Nanobody recognition of the Shewanella outer membrane lipoprotein Blc

Target sequence, Blc: MKKFVVLLALWILTGCAGKPMPVIQDFDLDNYLGTWYEIARIDNRFERGLTEVTAQYRRQGDAVQVINRGFSAQSGEWQQAIGKARFVASANEGRLEVSFFGPFYGNYQILAATKSNDGRYRTALVAGNDLDYLWLLSRQRSLPDDELNLFKEKIRALGIQPDDLVWLTHSPAL

Starting nanobody, numbered sequentially along the chain: QVQLQESGGGLVQAGGSLRLSCAASGNSFITTVRGWYRQAPGKEREFVAAIALNGVAMYADSVKGRFTISRDNAKNTVYLQMNSLKPEDTAVYYCASDNGEYWGQGTQVTVSS

Here is the predicted structure of the unmutated complex.
């Protein structure tokens, strides 16, 4: 019945259902680049069973290279996807779209973020086309309690119970 | 550092079938999206089909119902079954991964009328 769901999960994420969500303003891409650890997610069929999930963002001309990695306990192997992100409209707001196989794009909407004292973004809450895809990302492998509580309240404000998310533990740095 | 090797191209009469294969090697990762583009002489390269690691597939409108993409993750190989071939399907078919980060060298498919 729901065979339309099989047209790349990104088609539903990019679909006609998406009214833009409020995203962060005064966005500074250079302070967003680098490595991010996935602290939590709404589980989705592309990440199901993955642990040690990271994203790396690198400037590539007018676009952003996206390198997503995760470990599958089921296969015992690492998975990787390389994509390309671009701003939907203005580089001054946290609204991008990402493709992992052209010509298909999905939305990347930065709903909230904190910065460290050096001006780099530290923690970010990101949605896809809608709230069926949600990620909590951090520069650190775990969040301090104050940021954890802050972002749990932001997740609750979206109508999502934090306990319904998949919460990841990351191995220590070697 | 992923290497992609296509095989299965050739000459076939209209209405015929071919099966393309794309084996991947040289990687310590499983690539999550694999697929095919094609390029006819004097035309821009176009999307044909793609398949995600979990088996979700996408097709260009021009090939829906005639082409089937599949993957065998144990062999790290993706297949394109091409049925009911038309002269308009004549092209070099390129296997690709990761939004075109990795490409094969291409395999010629020629469909005679």
């Amino acid at each position: 019945m729901k065979k339309f769901v099989v047209l790349l999960a990104l088609w539903i994420l990019t679909g006609c259902a998406g009214k833009p969500m409020p995203v962060i303003q005064d966005f500074d891409l250079d302070n967003y680049l680098g490595t991010w650890y996935e602290i939590a997610r709404i589980d989705n069929r592309f990440e199901r069973g993955l642990t040690e999930v990271t994203a790396q963002y690198r400037r590539q001309g007018d676009a952003v290279q996206v390198i997503n990695r995760g470990f599958s306990a089921q296969s015992g192997e690492w998975q990787q996807a390389i994509g390309k992100a671009r701003f939907v409209a203005s580089a001054n707001e946290g609204r991008l779209e990402v493709s992992f196989f052209g010509p298909f794009y999905g939305n990347y909407q930065i709903l909230a973020a904190t910065k460290s004292n050096d001006g780099r973004y530290r923690t970010a809450l990101v949605a896809g086309n809608d709230l069926d895809y949600l990620w909590l990302l951090s520069r650190q492998r775990s969040l301090p309690d104050d940021e954890l509580n802050l972002f749990k309240e932001k997740i609750r404000a979206l109508g999502i119970q934090p306990d319904d998310l998949v919460w990841l533990t990351h191995s220590p740095a070697l | 550092q992923v290497q992609l090797q296509e095989s299965g191209g050739g000459l076939v009469q209209a209405g015929g079938s071919l099966r393309l294969s794309c084996a991947a090697s040289g990687n310590s990762f499983i690539t999550t999206v694999r697929g095919w583009y094609r390029q006819a002489p004097g035309k821009e390269r176009e999307f044909v089909a793609a398949i995600a690691l979990n088996g979700v597939a996408m097709y260009a409108d021009s090939v829906k119902g005639r082409f089937t993409i599949s993957r065998d993750n144990a062999k790290n190989t993706v297949y394109l079954q091409m049925n009911s071939l038309k002269p308009e399907d004549t092209a070099v078919y390129y296997c690709a991964s990761d939004n075109g980060e990795y490409w094969g060298q291409g395999t010629q498919v020629t469909v005679s009328s």

All structures and effects described here come from computational prediction, and none has been confirmed by experiment.

Trial 1. F29L+T32L alters the binder's CDR1, where Phe29 rests against Blc's Arg69, Trp78 and Gln80, and Thr32 pairs backbone to backbone with Gln80. With these mutations in place, predicted binding falls, and the starting design remains the parent sequence. Leu32 keeps the pairing and adds packing on Blc's Leu7, Gln79, Gln80 and Ala81, but Leu29 reaches only Gln80. The loss of a flat ring against Arg69 and Trp78 may outweigh the gain.

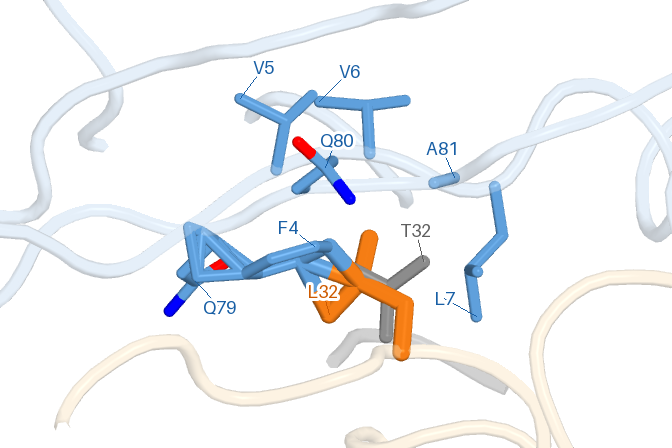
T32L beside Blc's Leu7, Gln79, Gln80 and Ala81, with the old side chain gray, the new one orange and target residues blue. Throughout, dashed lines are the polar contacts of just the one model drawn; the description keeps to bonds found in a majority of the models.

Trial 2. I30F+Y102M changes the binder's Ile30, which contacts Blc's Glu77 and forms backbone hydrogen bonds with Trp78 and Gln80, and its Tyr102, which grazes Gln80 and Ile82. If the pair is applied, binding is expected to go down, so the parent sequence stands. Phe30 retains only the Gln80 bond, and Met102 makes no lasting contact. A bulky ring at 30 may disturb the pairing with the target strand.

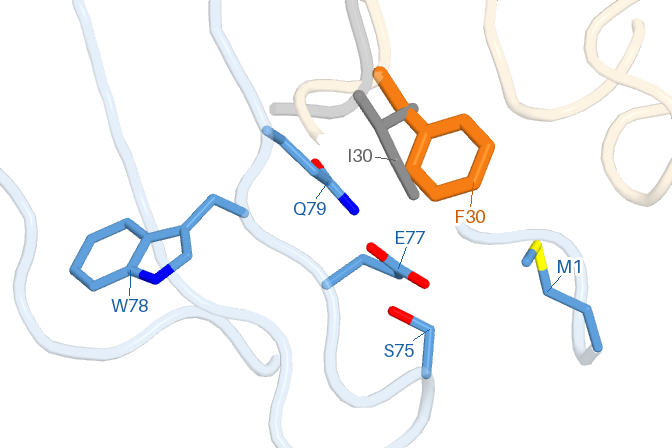
I30F with Blc's Glu77, Trp78 and Gln79.

Trial 3. G35S+A52Y enlarges the binder's Gly35 in CDR1 and Ala52 in CDR2, which only brush Blc's Phe101 and Phe46, respectively. The pair strengthens predicted binding and enters the parent sequence. Tyr52 lies against Blc's Leu7 and Phe101, while Ser35 has no steady partner. The binder's Met58 gains contact with Phe101 as Tyr37 and Ala96 lose it, and its Glu101 now hydrogen-bonds to Blc's Gln65. The tyrosine plausibly covers hydrophobic surface that alanine cannot reach, though its effect is not isolated.

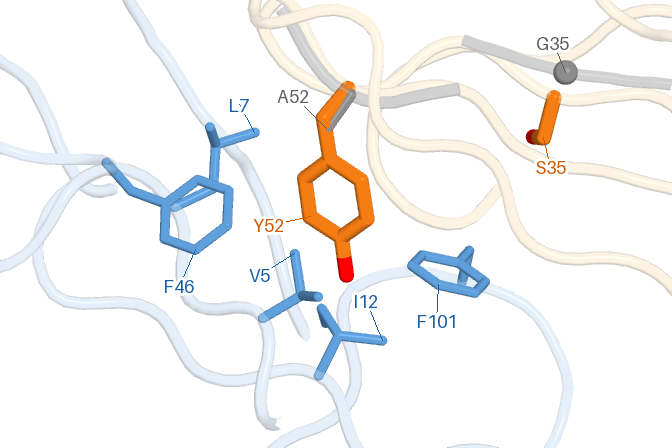
A52Y and G35S near Blc's Leu7, Phe46 and Phe101.

Trial 4. F29Y+T32V+D98G involves the binder's Phe29, on Blc's Arg69, Trp78 and Gln80; Thr32, on Leu8, Gln79 and Gln80; and Asp98 in CDR3, which touches Ile82 and hydrogen-bonds to its backbone. Grafting these onto the parent sequence improves its modelled grip, and all three are kept. Tyr29 preserves the ring packing and adds a hydrogen bond to Arg69. Val32 maintains the backbone pairing with Gln80 and reaches Ala81, while Gly98 scarcely meets Ile82. The new hydroxyl, valine's preference for strand geometry and the removal of a charge beside a hydrophobic residue could each contribute.

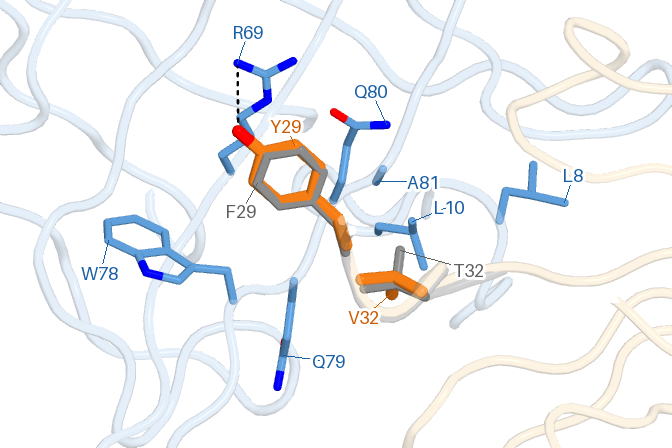
T32V and F29Y with Blc's Arg69, Trp78, Gln79, Gln80 and Ala81.

Trial 5. T31P+S35G changes two CDR1 residues: Thr31, which skims Blc's Gln80, and Ser35, which has no consistent target contact. With both installed, the nanobody is predicted to be a superior binder and becomes the parent sequence. Pro31 still only skims Gln80. Blc's Phe101 returns to the binder's Tyr37 and Ala96, leaving Tyr52 and Met58, and the binder's Asn99 gains Ile82. Glycine may make room for the Phe101 ring, and proline may stiffen the loop.

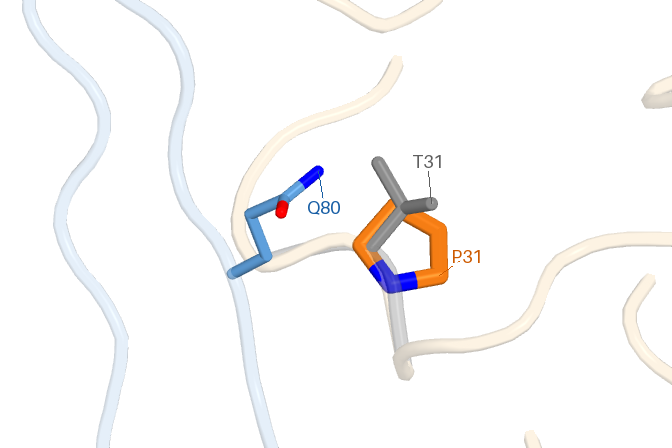
T31P beside Blc's Gln80.

Trial 6. R34W+Y52E+L53S replaces the binder's Arg34, at the edge of Blc's Phe101; Tyr52, now against Phe46; and Leu53, against Gln79. As far as predicted binding goes, the set is strongly detrimental, and it is dropped. Glu52 still touches Phe46 and forms a salt bridge with Blc's Arg45, but Ser53 nearly loses Gln79 and Trp34 stays peripheral. The binder's Tyr29 and Asn54 also lose their hydrogen bonds to the target. An exposed ion pair probably cannot repay the lost nonpolar surface.

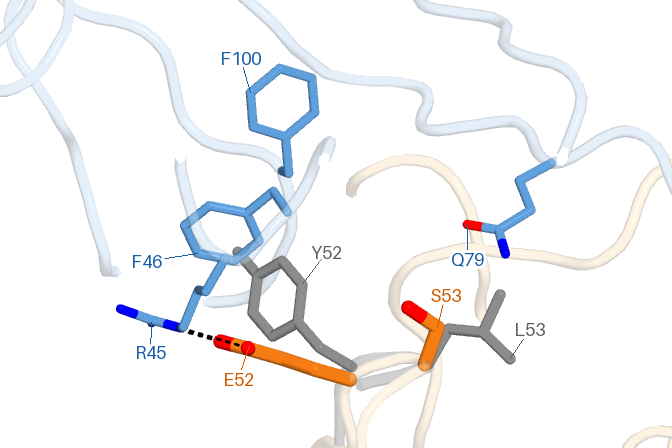
Y52E and L53S with Blc's Arg45, Phe46 and Gln79.

Trial 7. Y29R+G98E puts charges at the binder's Tyr29, which engages Blc's Arg69, Trp78 and Gln80, and Gly98, which lies just within reach of Ile82. With these in place, predicted binding falls sharply, and the parent sequence is retained. Arg29 hydrogen-bonds to Gln80 but leaves Trp78 and sits close to Arg69, while Glu98 presses on Ala81 and Ile82. The binder's Ile30 loses its backbone bonds to Trp78 and Gln80. Repulsion between the arginines may help to loosen the strand pairing.

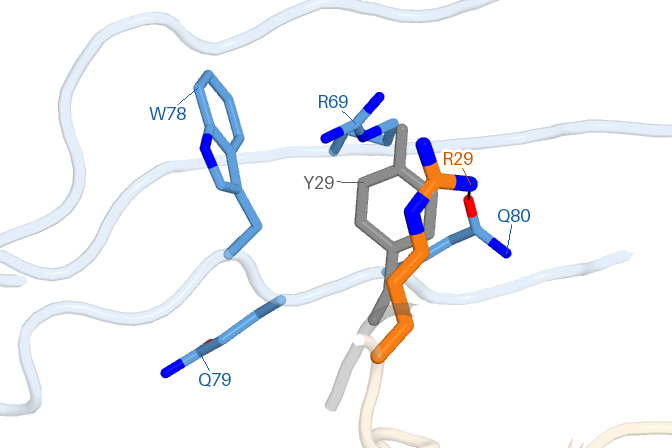
Y29R with Blc's Arg69, Trp78 and Gln80.

Trial 8. Y52N+G98A exchanges the binder's Tyr52, which leans on Blc's Phe46, and Gly98, which brushes Ile82. If both are applied, binding is expected to go down steeply, and neither is adopted. The prediction finds no reliable placement for this variant, so contacts cannot explain the result. Loss of the ring at 52 and reduced backbone freedom at 98 are both possible causes.

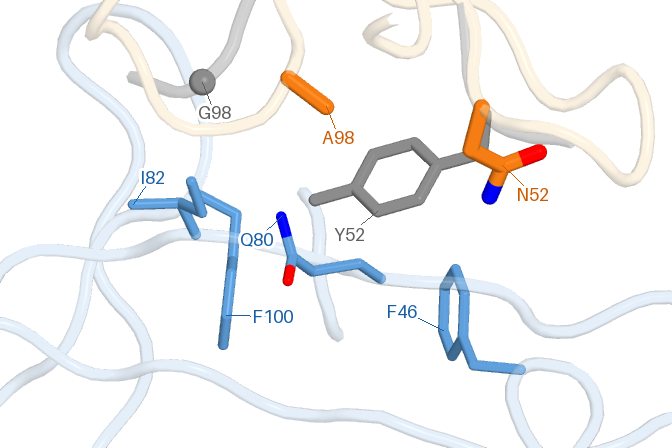
Y52N and G98A, laid onto the parent sequence's pose, near Blc's Phe46 and Ile82.

Trial 9. R34M+G35D alters the binder's Arg34 and Gly35, both in marginal contact with Blc's Phe101. The pair greatly weakens predicted binding and is discarded. Met34 finds no stable partner, and Asp35 remains at the fringe of Phe101. That ring again leaves the binder's Tyr37 and Ala96 for Tyr52 and Met58, as it does when 35 is serine. A side chain here seems to displace it, and a carboxylate may add the cost of shedding water in nonpolar surroundings.

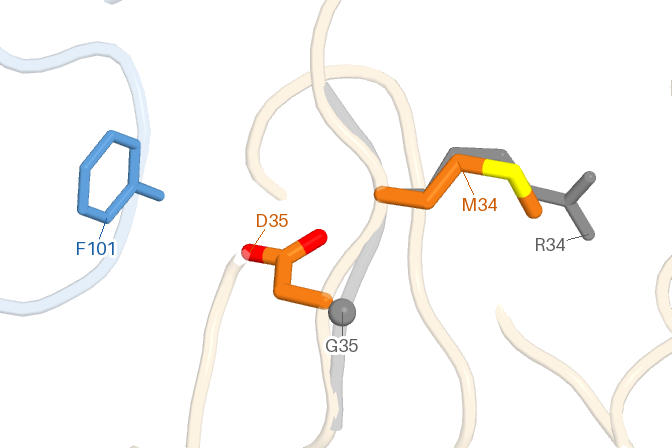
G35D and R34M beside Blc's Phe101.

Trial 10. Y29Q+A50L+M58I changes the binder's Tyr29, on Blc's Arg69, Trp78 and Gln80; Ala50, on Phe101; and Met58, on Phe104. Grafting these onto the parent sequence loosens its modelled grip considerably, so they are not kept. Gln29 preserves the hydrogen bond to Arg69 but loses Trp78, suggesting that the bond is no substitute for the ring. Leu50 adds Blc's Phe104 and Ile58 adds Leu13, yet the binder's Asn54 loses its bond to the Arg45 backbone. The altered CDR2 may therefore also fit less well.

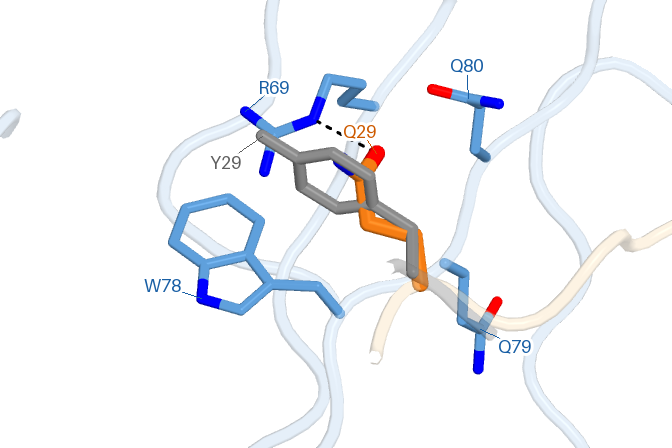
Y29Q with Blc's Arg69, Trp78 and Gln80.

Trial 11. A50I+V56L enlarges two CDR2 residues, Ala50 against Blc's Phe101 and Val56 against Phe46. With both installed, the nanobody is predicted to be an inferior binder, and the parent sequence is unchanged. Ile50 touches Phe104 as well as Phe101, and Leu56 stays on Phe46. No contact is lost, so the cause is unclear; the site may simply be full already.

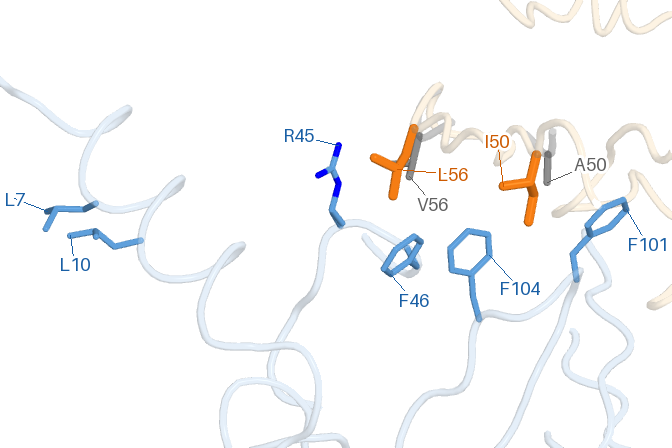
V56L and A50I among Blc's Phe46, Phe101 and Phe104.

Trial 12. Y29L+G35I+A50T replaces the binder's Tyr29, on Blc's Arg69, Trp78 and Gln80, along with Gly35 and Ala50, which border Phe101. For predicted binding, the combination is detrimental, and it is set aside. The nanobody docks differently, with Leu29 on Blc's Pro172, Ile35 on Phe71 and Ala73, and Thr50 on Ala73. Removing the ring at 29 while crowding the space for Phe101 may make the original arrangement untenable.

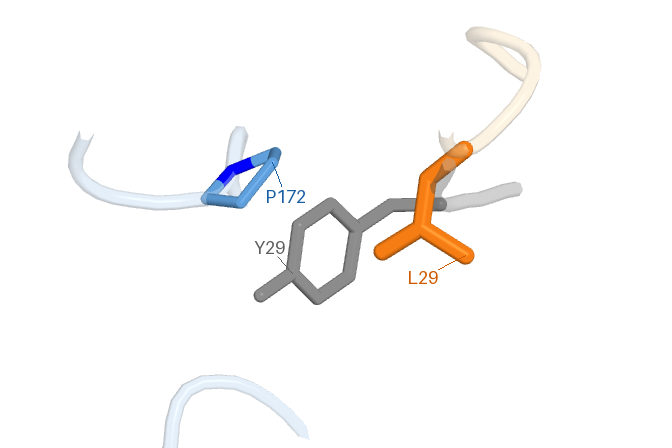
Y29L near Blc's Pro172, with the previous binder laid onto the new pose.

Trial 13. R34T+G35W+N99R changes the binder's Arg34 and Gly35, at the margin of Blc's Phe101, and Asn99, which contacts Ile82 and Gly83 and hydrogen-bonds to the Ser99 backbone. With these in place, predicted binding falls steeply, and the parent sequence stays. No dependable pose emerges, leaving the reason open. Tryptophan could block the space for Phe101, and arginine would bring a like charge toward Blc's Lys84.

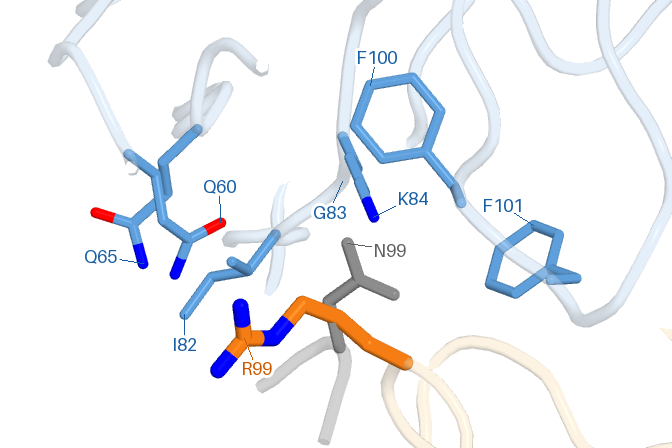
N99R with Blc's Ile82, Gly83, Lys84 and Phe100.

Trial 14. Y52G+V56A trims the binder's Tyr52 and Val56, both of which rest on Blc's Phe46. If the pair is applied, binding is expected to go down, so it is not carried forward. Gly52 makes no persistent contact, Ala56 merely grazes Blc's Val5, and the binder's Asn54 loses its bond to the Arg45 backbone. Side chains covering Phe46 probably help hold CDR2 against this target loop.

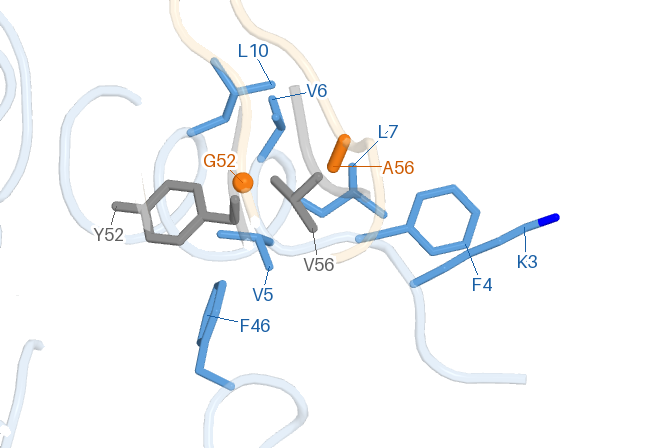
V56A and Y52G near Blc's Val5 and Phe46.

Trial 15. R34Y+N99D revisits the binder's Arg34, beside Blc's Phe101, and Asn99, on Ile82, Gly83 and the Ser99 backbone. The pair weakens predicted binding and is left out. Tyr34 remains peripheral. Asp99 trades the old contacts for a salt bridge with Blc's Lys84, packing on Phe100 and Phe101, and a hydrogen bond to the Gly102 backbone, while the binder's Ile30 loses Gln79. The contacts do not clearly explain the decline; partial burial of the new charge or the loss of Arg34 may be responsible.

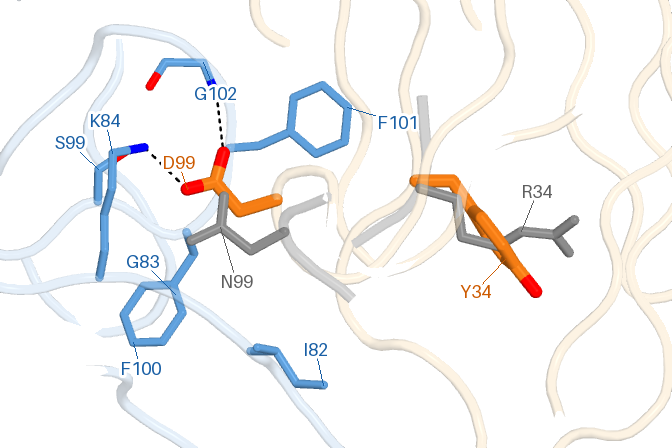
N99D and R34Y with Blc's Lys84, Phe100, Phe101 and Gly102.

Trial 16. V32L+A96R alters the binder's Val32, which lies along Blc's Gln79, Gln80 and Ala81, and Ala96 in CDR3, which meets Phe101. Grafting these onto the parent sequence greatly loosens its modelled grip, and they are rejected. Leu32 keeps valine's contacts. Arg96 touches Phe101 and hydrogen-bonds to the Phe100 backbone, while the binder's Gly98 gains a backbone bond with Ile82 and its Asn99 moves from Ile82 and Gly83 to Gln80. A long, charged side chain likely pushes CDR3 out of position, although leucine may share the blame.

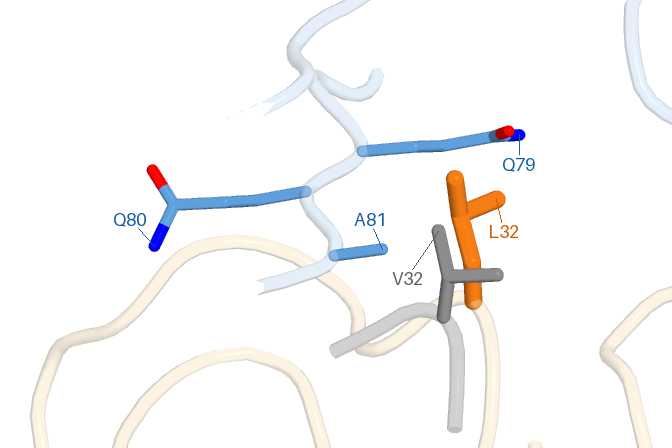
V32L along Blc's Gln79, Gln80 and Ala81.

The best design overall comes from trial 5 and differs from the start by F29Y+T31P+T32V+A52Y+D98G. Its predicted binding is far stronger, and its interface is modelled with confidence.

Final sequence: QVQLQESGGGLVQAGGSLRLSCAASGNSYIPVVRGWYRQAPGKEREFVAAIYLNGVAMYADSVKGRFTISRDNAKNTVYLQMNSLKPEDTAVYYCASGNGEYWGQGTQVTVSS

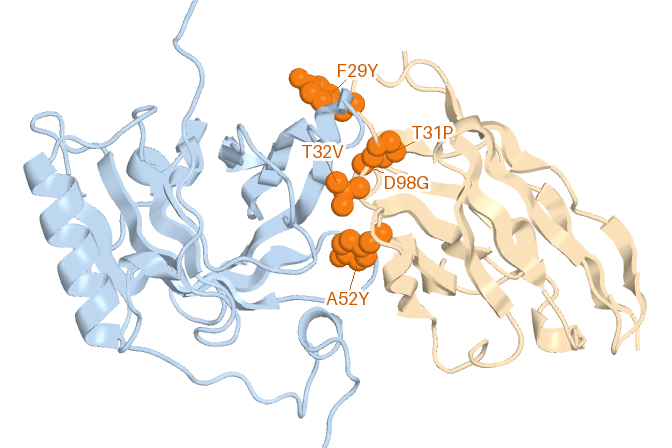
The final complex, with Blc pale blue, the nanobody pale orange and the side chains that differ from the start as orange spheres.

Although no mutation is tested alone, the predictions favor a consistent arrangement. Along Blc's strand from Glu77 to Ala81, they favor backbone pairing through the binder's β-branched Ile30 and Val32, with Leu53 on Gln79. Position 29 suits an aromatic ring against Trp78, preferably a tyrosine that also bonds to Arg69.

Blc's Phe101 is best accommodated by small binder residues, Gly35, Ala50 and Ala96, together with Val33, Tyr37 and Phe47. The binder's Phe47 and Met58 cover Phe104, while its Tyr52 and Val56 supply nonpolar surface for Phe46. Its Asn54, Asn99 and Glu101 provide hydrogen bonds to the Arg45 backbone, the Ser99 backbone and Gln65, respectively.

The predictions disfavor sets of mutations that remove the ring at 29 or 52, crowd Phe101, or introduce charge at 29, 35, 96 or 98. Variants that replace Arg34 or Gly98 also fare worse, although these residues hardly touch the target. New salt bridges to Blc's Arg45 or Lys84 do not rescue the designs that form them.